# Nanobody design against the Spo0A C-terminal domain

A leucine on one of the target's helices sits where the starting nanobody's CDR1 and CDR2 meet, in a site that mixes nonpolar and charged side chains. The target is a Spo0A C-terminal domain-containing protein from Clostridia. Every structure and binding effect described here is a computational prediction, not a measurement.

Target sequence: MNIVDRIYDALKTLGIRRTYKGYYYVADAVYLVMSDASMLLYISKDLYPKVARMHDTSINCVERNIRTIVSSCWQSEYVKNLELMAGIPLYRKPTSGEFIDILSSYLLVKRA

Starting nanobody: EVQLVESGGGLVQAGGSLRLSCVASGIDVSSAMLAWYRQPPGNERDWVATIHGDRIVYADSVKGRFTVSRDNAKNTLYLQMNSLEPEDTATYYCWDVQNSIWGQGTLVTVSS

Modelled complex:
Amino acid sequence: MNIVDRIYDALKTLGIRRTYKGYYYVADAVYLVMSDASMLLYISKDLYPKVARMHDTSINCVERNIRTIVSSCWQSEYVKNLELMAGIPLYRKPTSGEFIDILSSYLLVKRA
Amino acid sequence: EVQLVESGGGLVQAGGSLRLSCVASGIDVSSAMLAWYRQPPGNERDWVATIHGDRIVYADSVKGRFTVSRDNAKNTLYLQMNSLEPEDTATYYCWDVQNSIWGQGTLVTVSS
């Protein structure tokens, strides 16, 4: 299974569907962070601009749609699976950066 | 390579019990993030429960009736289903979340 398919299946575990505009944005953000974790330090300067260019859209559109994904997961019972991926309880809604970090770190552990 | 094989499905009366097994190879069930899903006839797959390390989480629809356990010596995951209802009728799947590997499924039919 290639890494992109693993990202999509992880999003499925979090109840995130393909009908969300942010689905592909967050998937690409996770992919980029898996390739270069330093992008989490420069979300506004590096990560989101790169995702925005990949989708021919604005940085604000990327940010807004990823934030919607995080809120959707937080408000669903699927947040229980996000906590399992994180390895800790989540006492408050994670930031978009924290969400991306949880997924990318989780997926990297099982990369052979 | 990762392989998952479900068994233990069958026909059971409402109010009855059934235990499903998922025998794993290529992964260690003691540390893997594994999930049970079910697919009712003519519907999409629905999340049932997830285990990762010492933590188990359940969908609200099965909480209190279903119990996940494992036998590390047999590398096997179990789903104990009690107080079964006709709406629990489905094909049940074991899923390795990180490697995106599904079992073949085992059919559970709950008659009234």

Residues are numbered sequentially along each chain, without an antibody numbering scheme. All changes are made in the binder, and each design is compared with the working design, the best one up to that point.

## CDR1 and CDR2 around the target's Leu84

The first design puts asparagine in place of both Thr50 and Arg55. In the starting complex both touch the target's Leu84, while Thr50 hydrogen-bonds to its Asn81 and Arg55 to its Glu83 backbone. The pair is computed to be strongly unfavorable. No reliable binding arrangement emerges, and neither change can be singled out.

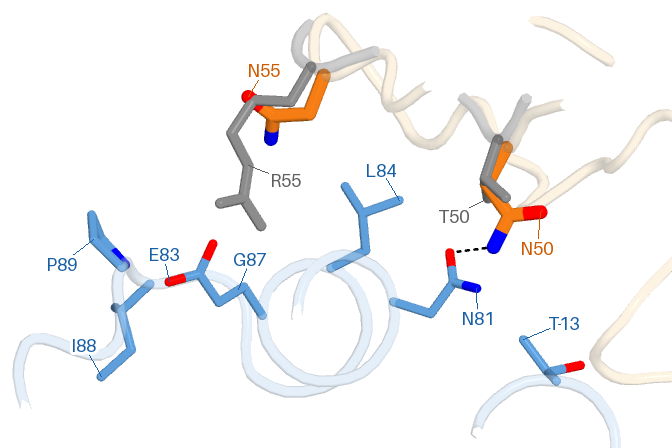
Asparagine in place of Thr50 and Arg55 near the target's Asn81, Glu83 and Leu84, with old side chains gray, new ones orange and target residues blue. Only one of the repeated predictions is pictured each time, with dashes for its possible hydrogen bonds; the text counts only contacts that most of the models share.

Next come tyrosine in place of His52 and alanine in place of Val57. Both old residues touch the target's Leu84, His52 also bonding to its backbone and Val57 also meeting the target's Lys80. Together the changes are computed to be favorable, and this becomes the working design. Ala57 keeps the valine's partners, while Tyr52 gives up the hydrogen bond but spans the target's Leu84 and Tyr106. The longer aromatic reach may help, although CDR3 also gains polar contacts with the target's Arg111.

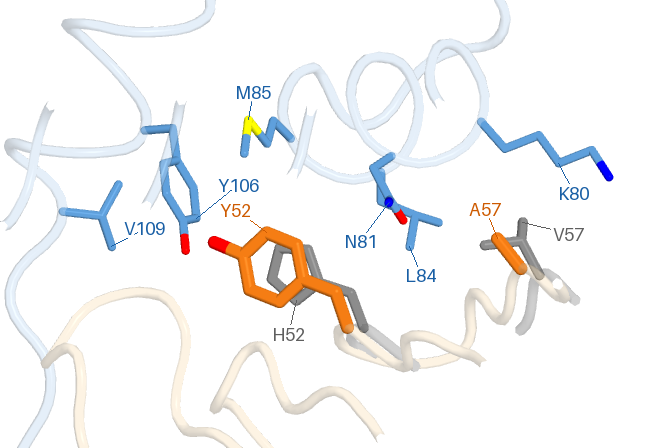
Tyrosine in place of His52 and alanine in place of Val57, with the target's Lys80, Leu84 and Tyr106.

Glutamate in place of Met33 alters a CDR1 residue nestled against the target's Leu84, Met85 and Tyr106. The effect is computed to be highly unfavorable, and the complex can no longer be modelled with confidence. Burying a charge in this nonpolar patch is the likely cost.

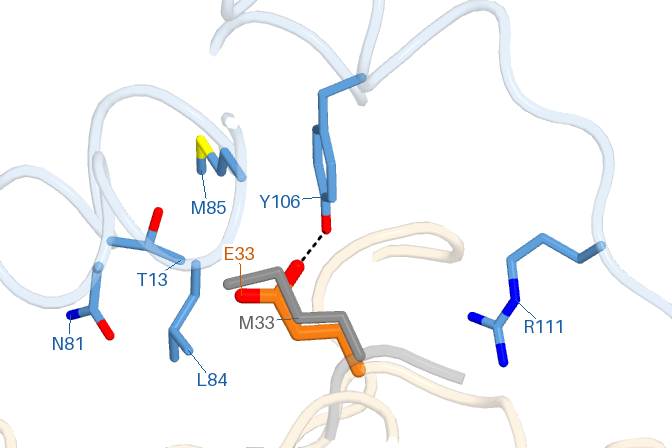
Glutamate in place of Met33, beside the target's Leu84, Met85 and Tyr106.

Another design has lysine in place of Arg55, which touches the target's Gly87 and Leu84 and now bonds to the latter's backbone, and serine in place of Ala57, which lies against the target's Lys80 and Leu84. This is computed to be unfavorable. Lys55 retains only its packing against Leu84, and Ser57 trades that leucine for a hydrogen bond to the target's Asn81. The new bond apparently does not repay the losses.

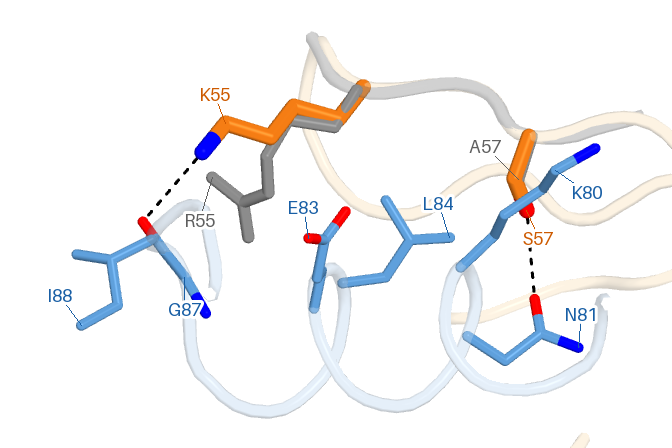
Lysine in place of Arg55 and serine in place of Ala57, near the target's Lys80, Asn81 and Leu84.

Arginine in place of Thr50, the partner of the target's Asn81 and Leu84, is combined with tryptophan in place of Ile56, which only grazes that leucine. The combination is computed to be very unfavorable, with no dependable placement of the binder. Arginine may be too large for the threonine's space, but the tryptophan could also be responsible.

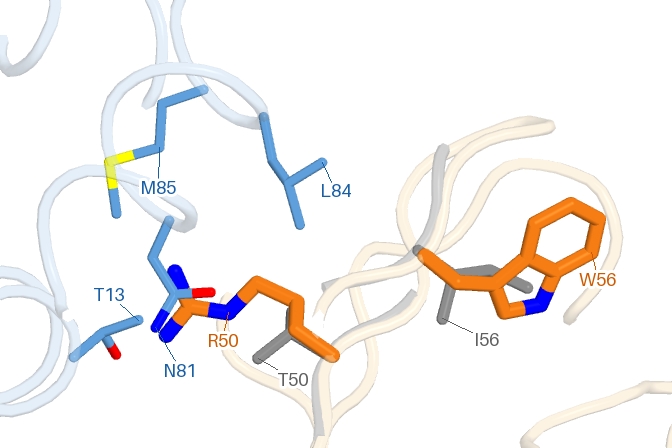
Arginine in place of Thr50 and tryptophan in place of Ile56, laid onto the earlier design's pose near the target's Asn81 and Leu84.

Phenylalanine in place of Met33 returns to the contact with the target's Leu84, Met85 and Tyr106. The change is computed to be favorable and enters the working design. The ring rests against Met85 and Tyr106, and some CDR3 contacts rearrange. A rigid, nonpolar side chain probably fills this patch better than flexible methionine, without glutamate's need for water.

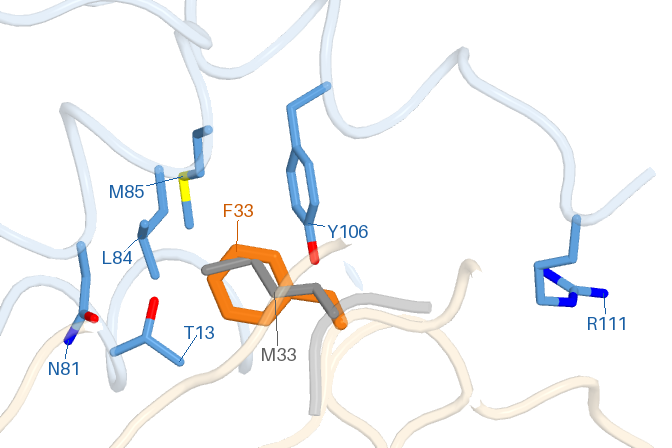
Phenylalanine in place of Met33, with the target's Leu84, Met85 and Tyr106.

## CDR3 and the neighboring loops

Leucine in place of Val97 enlarges a CDR3 residue touching the target's Asp9 and Thr13. It is computed to be neutral, so valine stays. Leu97 keeps Asp9 and reaches the target's Ala10 and Tyr106, but leaves Thr13, and the binder's Asn99 loses a hydrogen bond to the target's Arg111. Gains and losses seem to cancel.

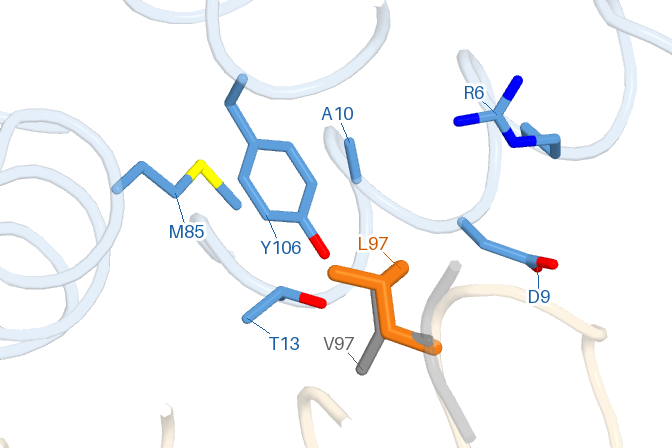
Leucine in place of Val97, among the target's Asp9, Ala10, Thr13 and Tyr106.

Isoleucine in place of Arg55 acts alone on the contacts with the target's Leu84 and Gly87. The result is computed to be sharply unfavorable, leaving the binder's position uncertain. Isoleucine's side chain cannot bond to the target's backbone, and its branching close to the main chain may suit this CDR2 turn poorly.

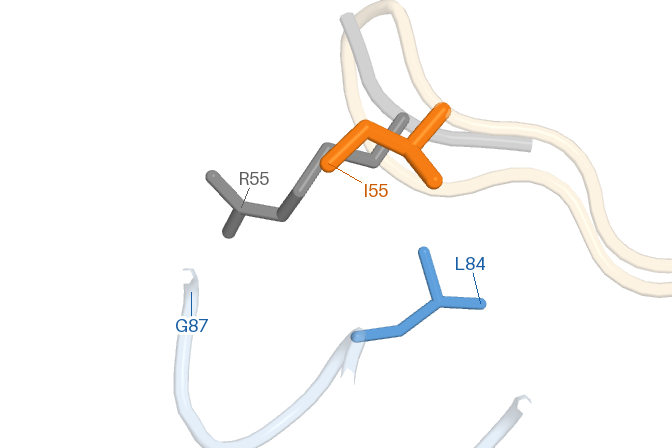
Isoleucine in place of Arg55, next to the target's Leu84 and Gly87.

Aspartate in place of Ala57, which meets the target's Lys80 and Leu84, comes with tryptophan in place of Tyr58, whose backbone bonds to that lysine. These changes are computed to be strongly unfavorable. Trp58 preserves the bond, but Asp57 forms no salt bridge with Lys80 and leaves Leu84. The binder's Phe33 and Tyr52 also slip off the target's Met85 and Tyr106, respectively, suggesting a wider disturbance of the nonpolar contacts.

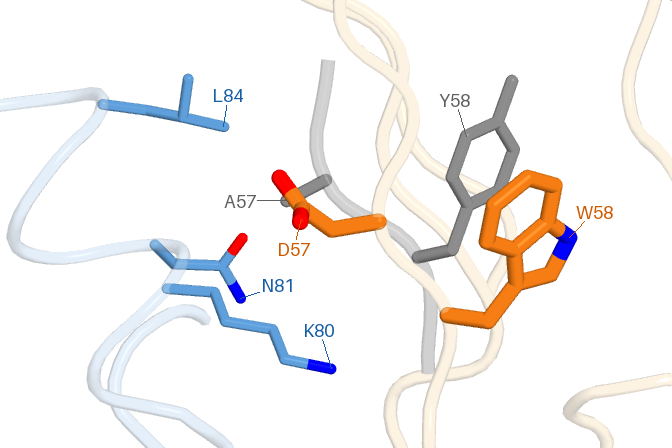
Aspartate in place of Ala57 and tryptophan in place of Tyr58, near the target's Lys80, Asn81 and Leu84.

Alanine in place of Ser100 removes a hydroxyl from a residue that touches the target's Met1 and hydrogen-bonds to its Asp9. The substitution is computed to be unfavorable. Ala100 still meets Asp9, now bonding through its backbone, but loses Met1. The serine hydroxyl is probably a better partner for the carboxylate.

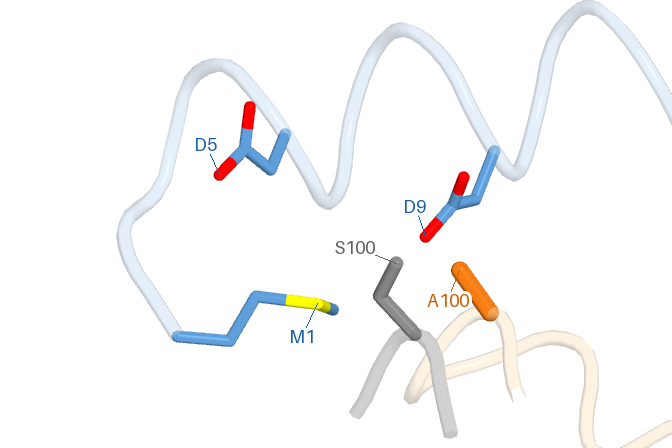
Alanine in place of Ser100, with the target's Met1, Asp5 and Asp9.

One design sets asparagine in place of Phe33, which lies against the target's Met85 and Tyr106, and serine in place of Arg55, which meets its Leu84 and Gly87. Their joint effect is computed to be severely unfavorable, and no trustworthy complex results. A polar residue at 33 plausibly mismatches the nonpolar patch, as glutamate does, though the serine's share is unknown.

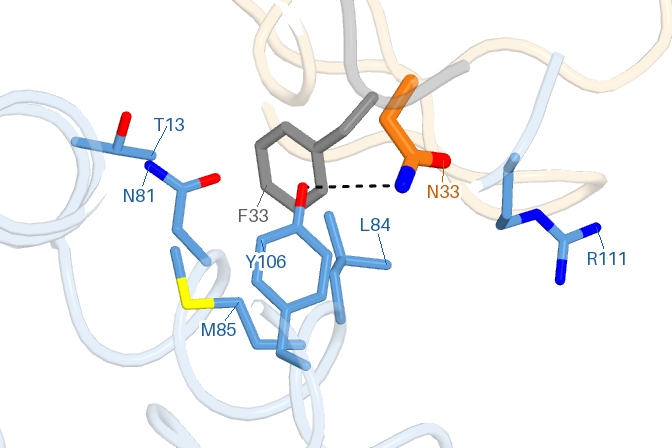
Asparagine in place of Phe33, facing the target's Leu84, Met85 and Tyr106.

Asparagine in place of Tyr52 shortens the side chain spanning the target's Leu84 and Tyr106. This too is computed to be unfavorable. Asn52 touches Leu84 and bonds to its backbone, much as the original histidine does, but falls short of Tyr106. Aromatic reach appears to be worth more here than that hydrogen bond.

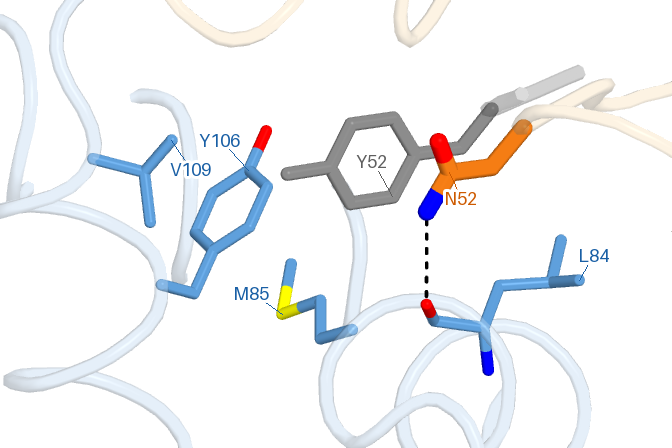
Asparagine in place of Tyr52, with the target's Leu84 and Tyr106.

## The target's Tyr106 and Lys110, and the rim of the site

Glycine in place of Arg55, the contact with the target's Leu84 and Gly87, is paired with aspartate in place of Gln98, which leans against the target's Arg111. The pair is computed to be favorable, and both changes are carried forward. Asp98 forms a salt bridge with the target's Lys110 and a hydrogen bond to its Tyr106, while the backbone of the binder's Ser31 also bonds to Lys110. Gly55 only skims Leu84. Charge pairing is an attractive explanation, and glycine may accommodate the turn better than the other replacements at 55, but neither change is isolated.

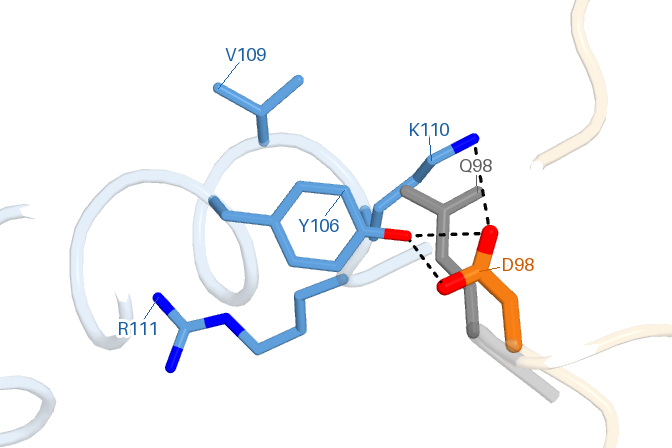
Aspartate in place of Gln98, with the target's Tyr106, Lys110 and Arg111.

Leucine in place of Val97 is tried in this new setting, where the valine touches only the target's Thr13. Now it is computed to be favorable, and the working design takes it up. Leu97 keeps Thr13 and adds the target's Asp9 and Tyr106. The neighboring Asp98 may position CDR3 so that leucine can extend its contacts without surrendering Thr13.

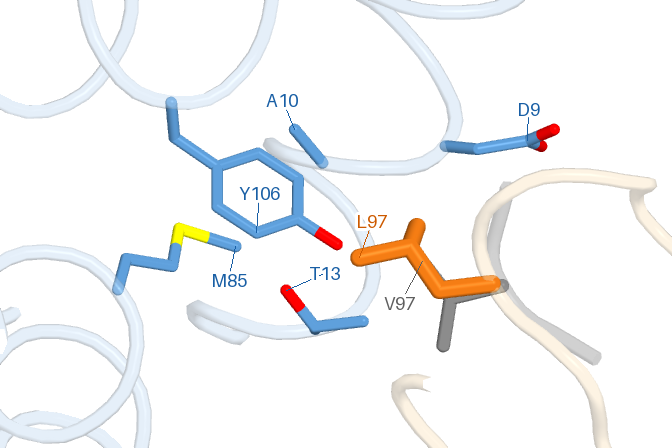
Leucine in place of Val97, between the target's Asp9, Thr13 and Tyr106.

Threonine in place of Ile56 changes a residue that hardly reaches the target's Leu84. The effect is computed to be negligible, and isoleucine is retained. Thr56 is just as peripheral, which probably explains the indifference.

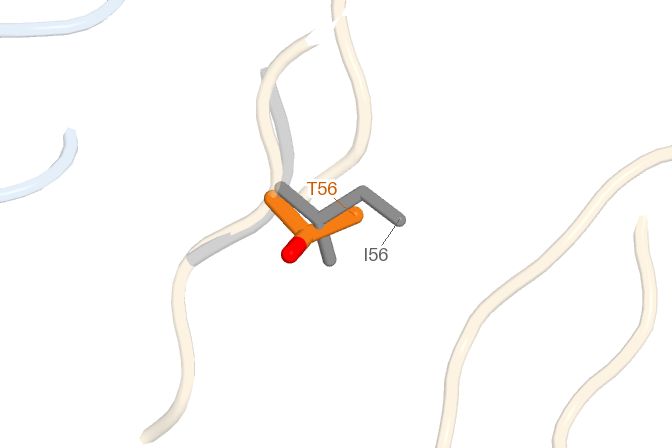
Threonine in place of Ile56, with no target residue close enough to be drawn.

Valine in place of Tyr52, now resting against the target's Tyr106, accompanies asparagine in place of Leu97, which meets its Asp9, Thr13 and Tyr106. The design is computed to be far less favorable. Val52 touches the target's Leu84 instead, and Asn97 offers only a hydrogen bond to Thr13. Both positions abandon Tyr106, a likely shared cause.

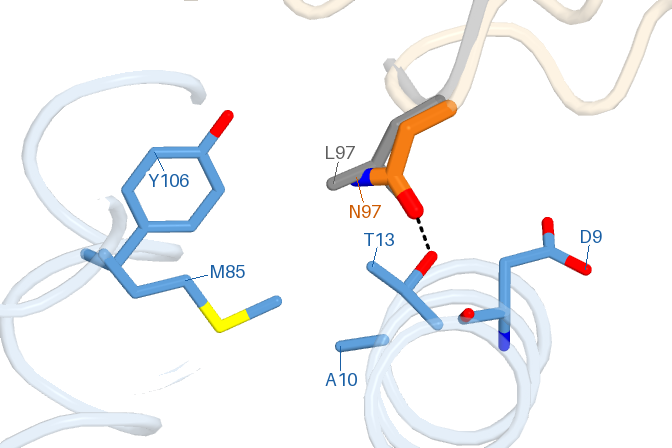
Asparagine in place of Leu97, near the target's Asp9, Thr13 and Tyr106.

Valine in place of Ala59 adds bulk where the binder just brushes the target's Glu77. It is computed to make little difference and is not kept. Val59 only skirts the target's Glu77 and Lys80, apparently too lightly to matter.

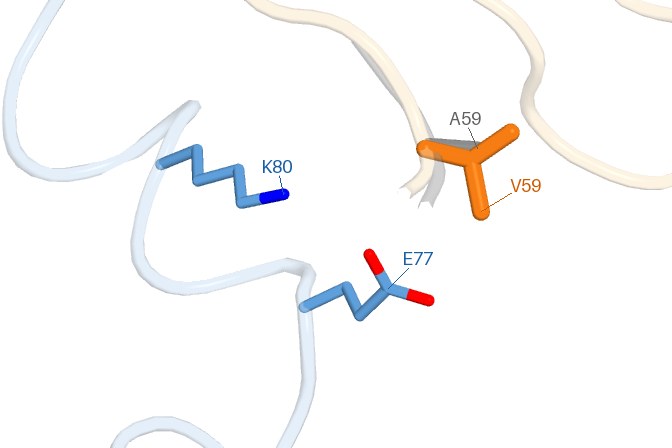
Valine in place of Ala59, beside the target's Glu77 and Lys80.

Asparagine goes in place of both Phe33, against the target's Met85 and Tyr106, and Asp98, bonded to its Tyr106 and Lys110. The outcome is computed to be strongly unfavorable, with no credible docking arrangement. The design gives up an aromatic ring and the charge needed for the salt bridge, and either loss could be decisive.

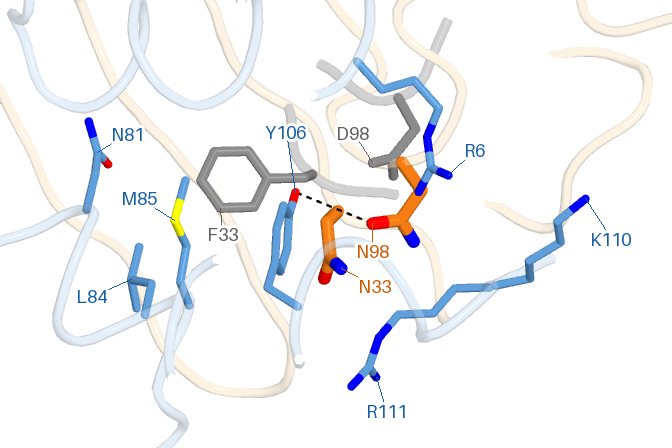
Asparagine in place of Phe33 and Asp98, with the target's Met85, Tyr106 and Lys110.

Phenylalanine in place of Ser100 puts a ring where the serine touches the target's Met1 and bonds to its Asp9. This is computed to be highly unfavorable. Phe100 contacts both residues but loses the hydrogen bond, and the binder's Leu97 leaves the target's Thr13. As with alanine, the missing hydroxyl probably matters, and the added bulk may displace CDR3.

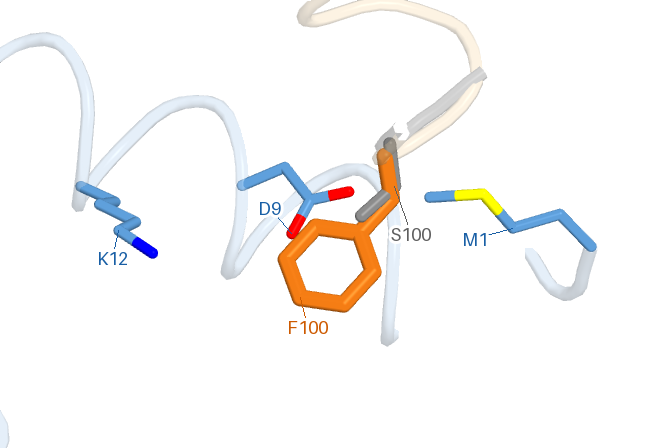
Phenylalanine in place of Ser100, with the target's Met1, Asp9 and Lys12.

## The whole interface

The best design overall carries Phe33, Tyr52, Gly55, Ala57, Leu97 and Asp98. Its interface is predicted with confidence, and its binding is computed to be far more favorable than that of the starting nanobody.

Final nanobody: EVQLVESGGGLVQAGGSLRLSCVASGIDVSSAFLAWYRQPPGNERDWVATIYGDGIAYADSVKGRFTVSRDNAKNTLYLQMNSLEPEDTATYYCWDLDNSIWGQGTLVTVSS

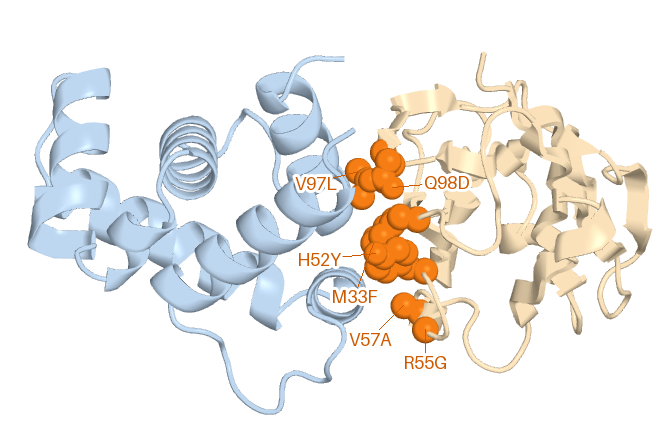
The final complex, with the target pale blue, the binder pale orange and side chains that differ from the start as orange spheres.

The predictions favor nonpolar and aromatic cover around the target's Met85 and Tyr106, supplied by the binder's Phe33, Tyr52 and Leu97. Beside this core they favor a small hydroxyl at binder position 100, facing the target's Asp9. They also favor aspartate at 98, facing the target's Lys110, along with glycine at 55, though these two are supported only as a pair.

Near the target's Lys80, Asn81 and Leu84, the predictions support keeping the binder's Thr50 and Ala57, with evidence drawn from paired changes. The binder's Trp47, against the target's Glu77, Tyr78 and Asn81, and Trp95, against its Asp9, Lys12 and Thr13, flank the modelled interface but are never varied. Modest changes at binder positions 56 and 59 have little predicted effect.

The predictions argue against a charged or small polar residue at binder position 33, a short side chain at 52, isoleucine at 55 and loss of the hydroxyl at 100, especially in exchange for a bulky ring. They also disfavor designs that trade nonpolar contact with the target's Tyr106 for a hydrogen bond elsewhere.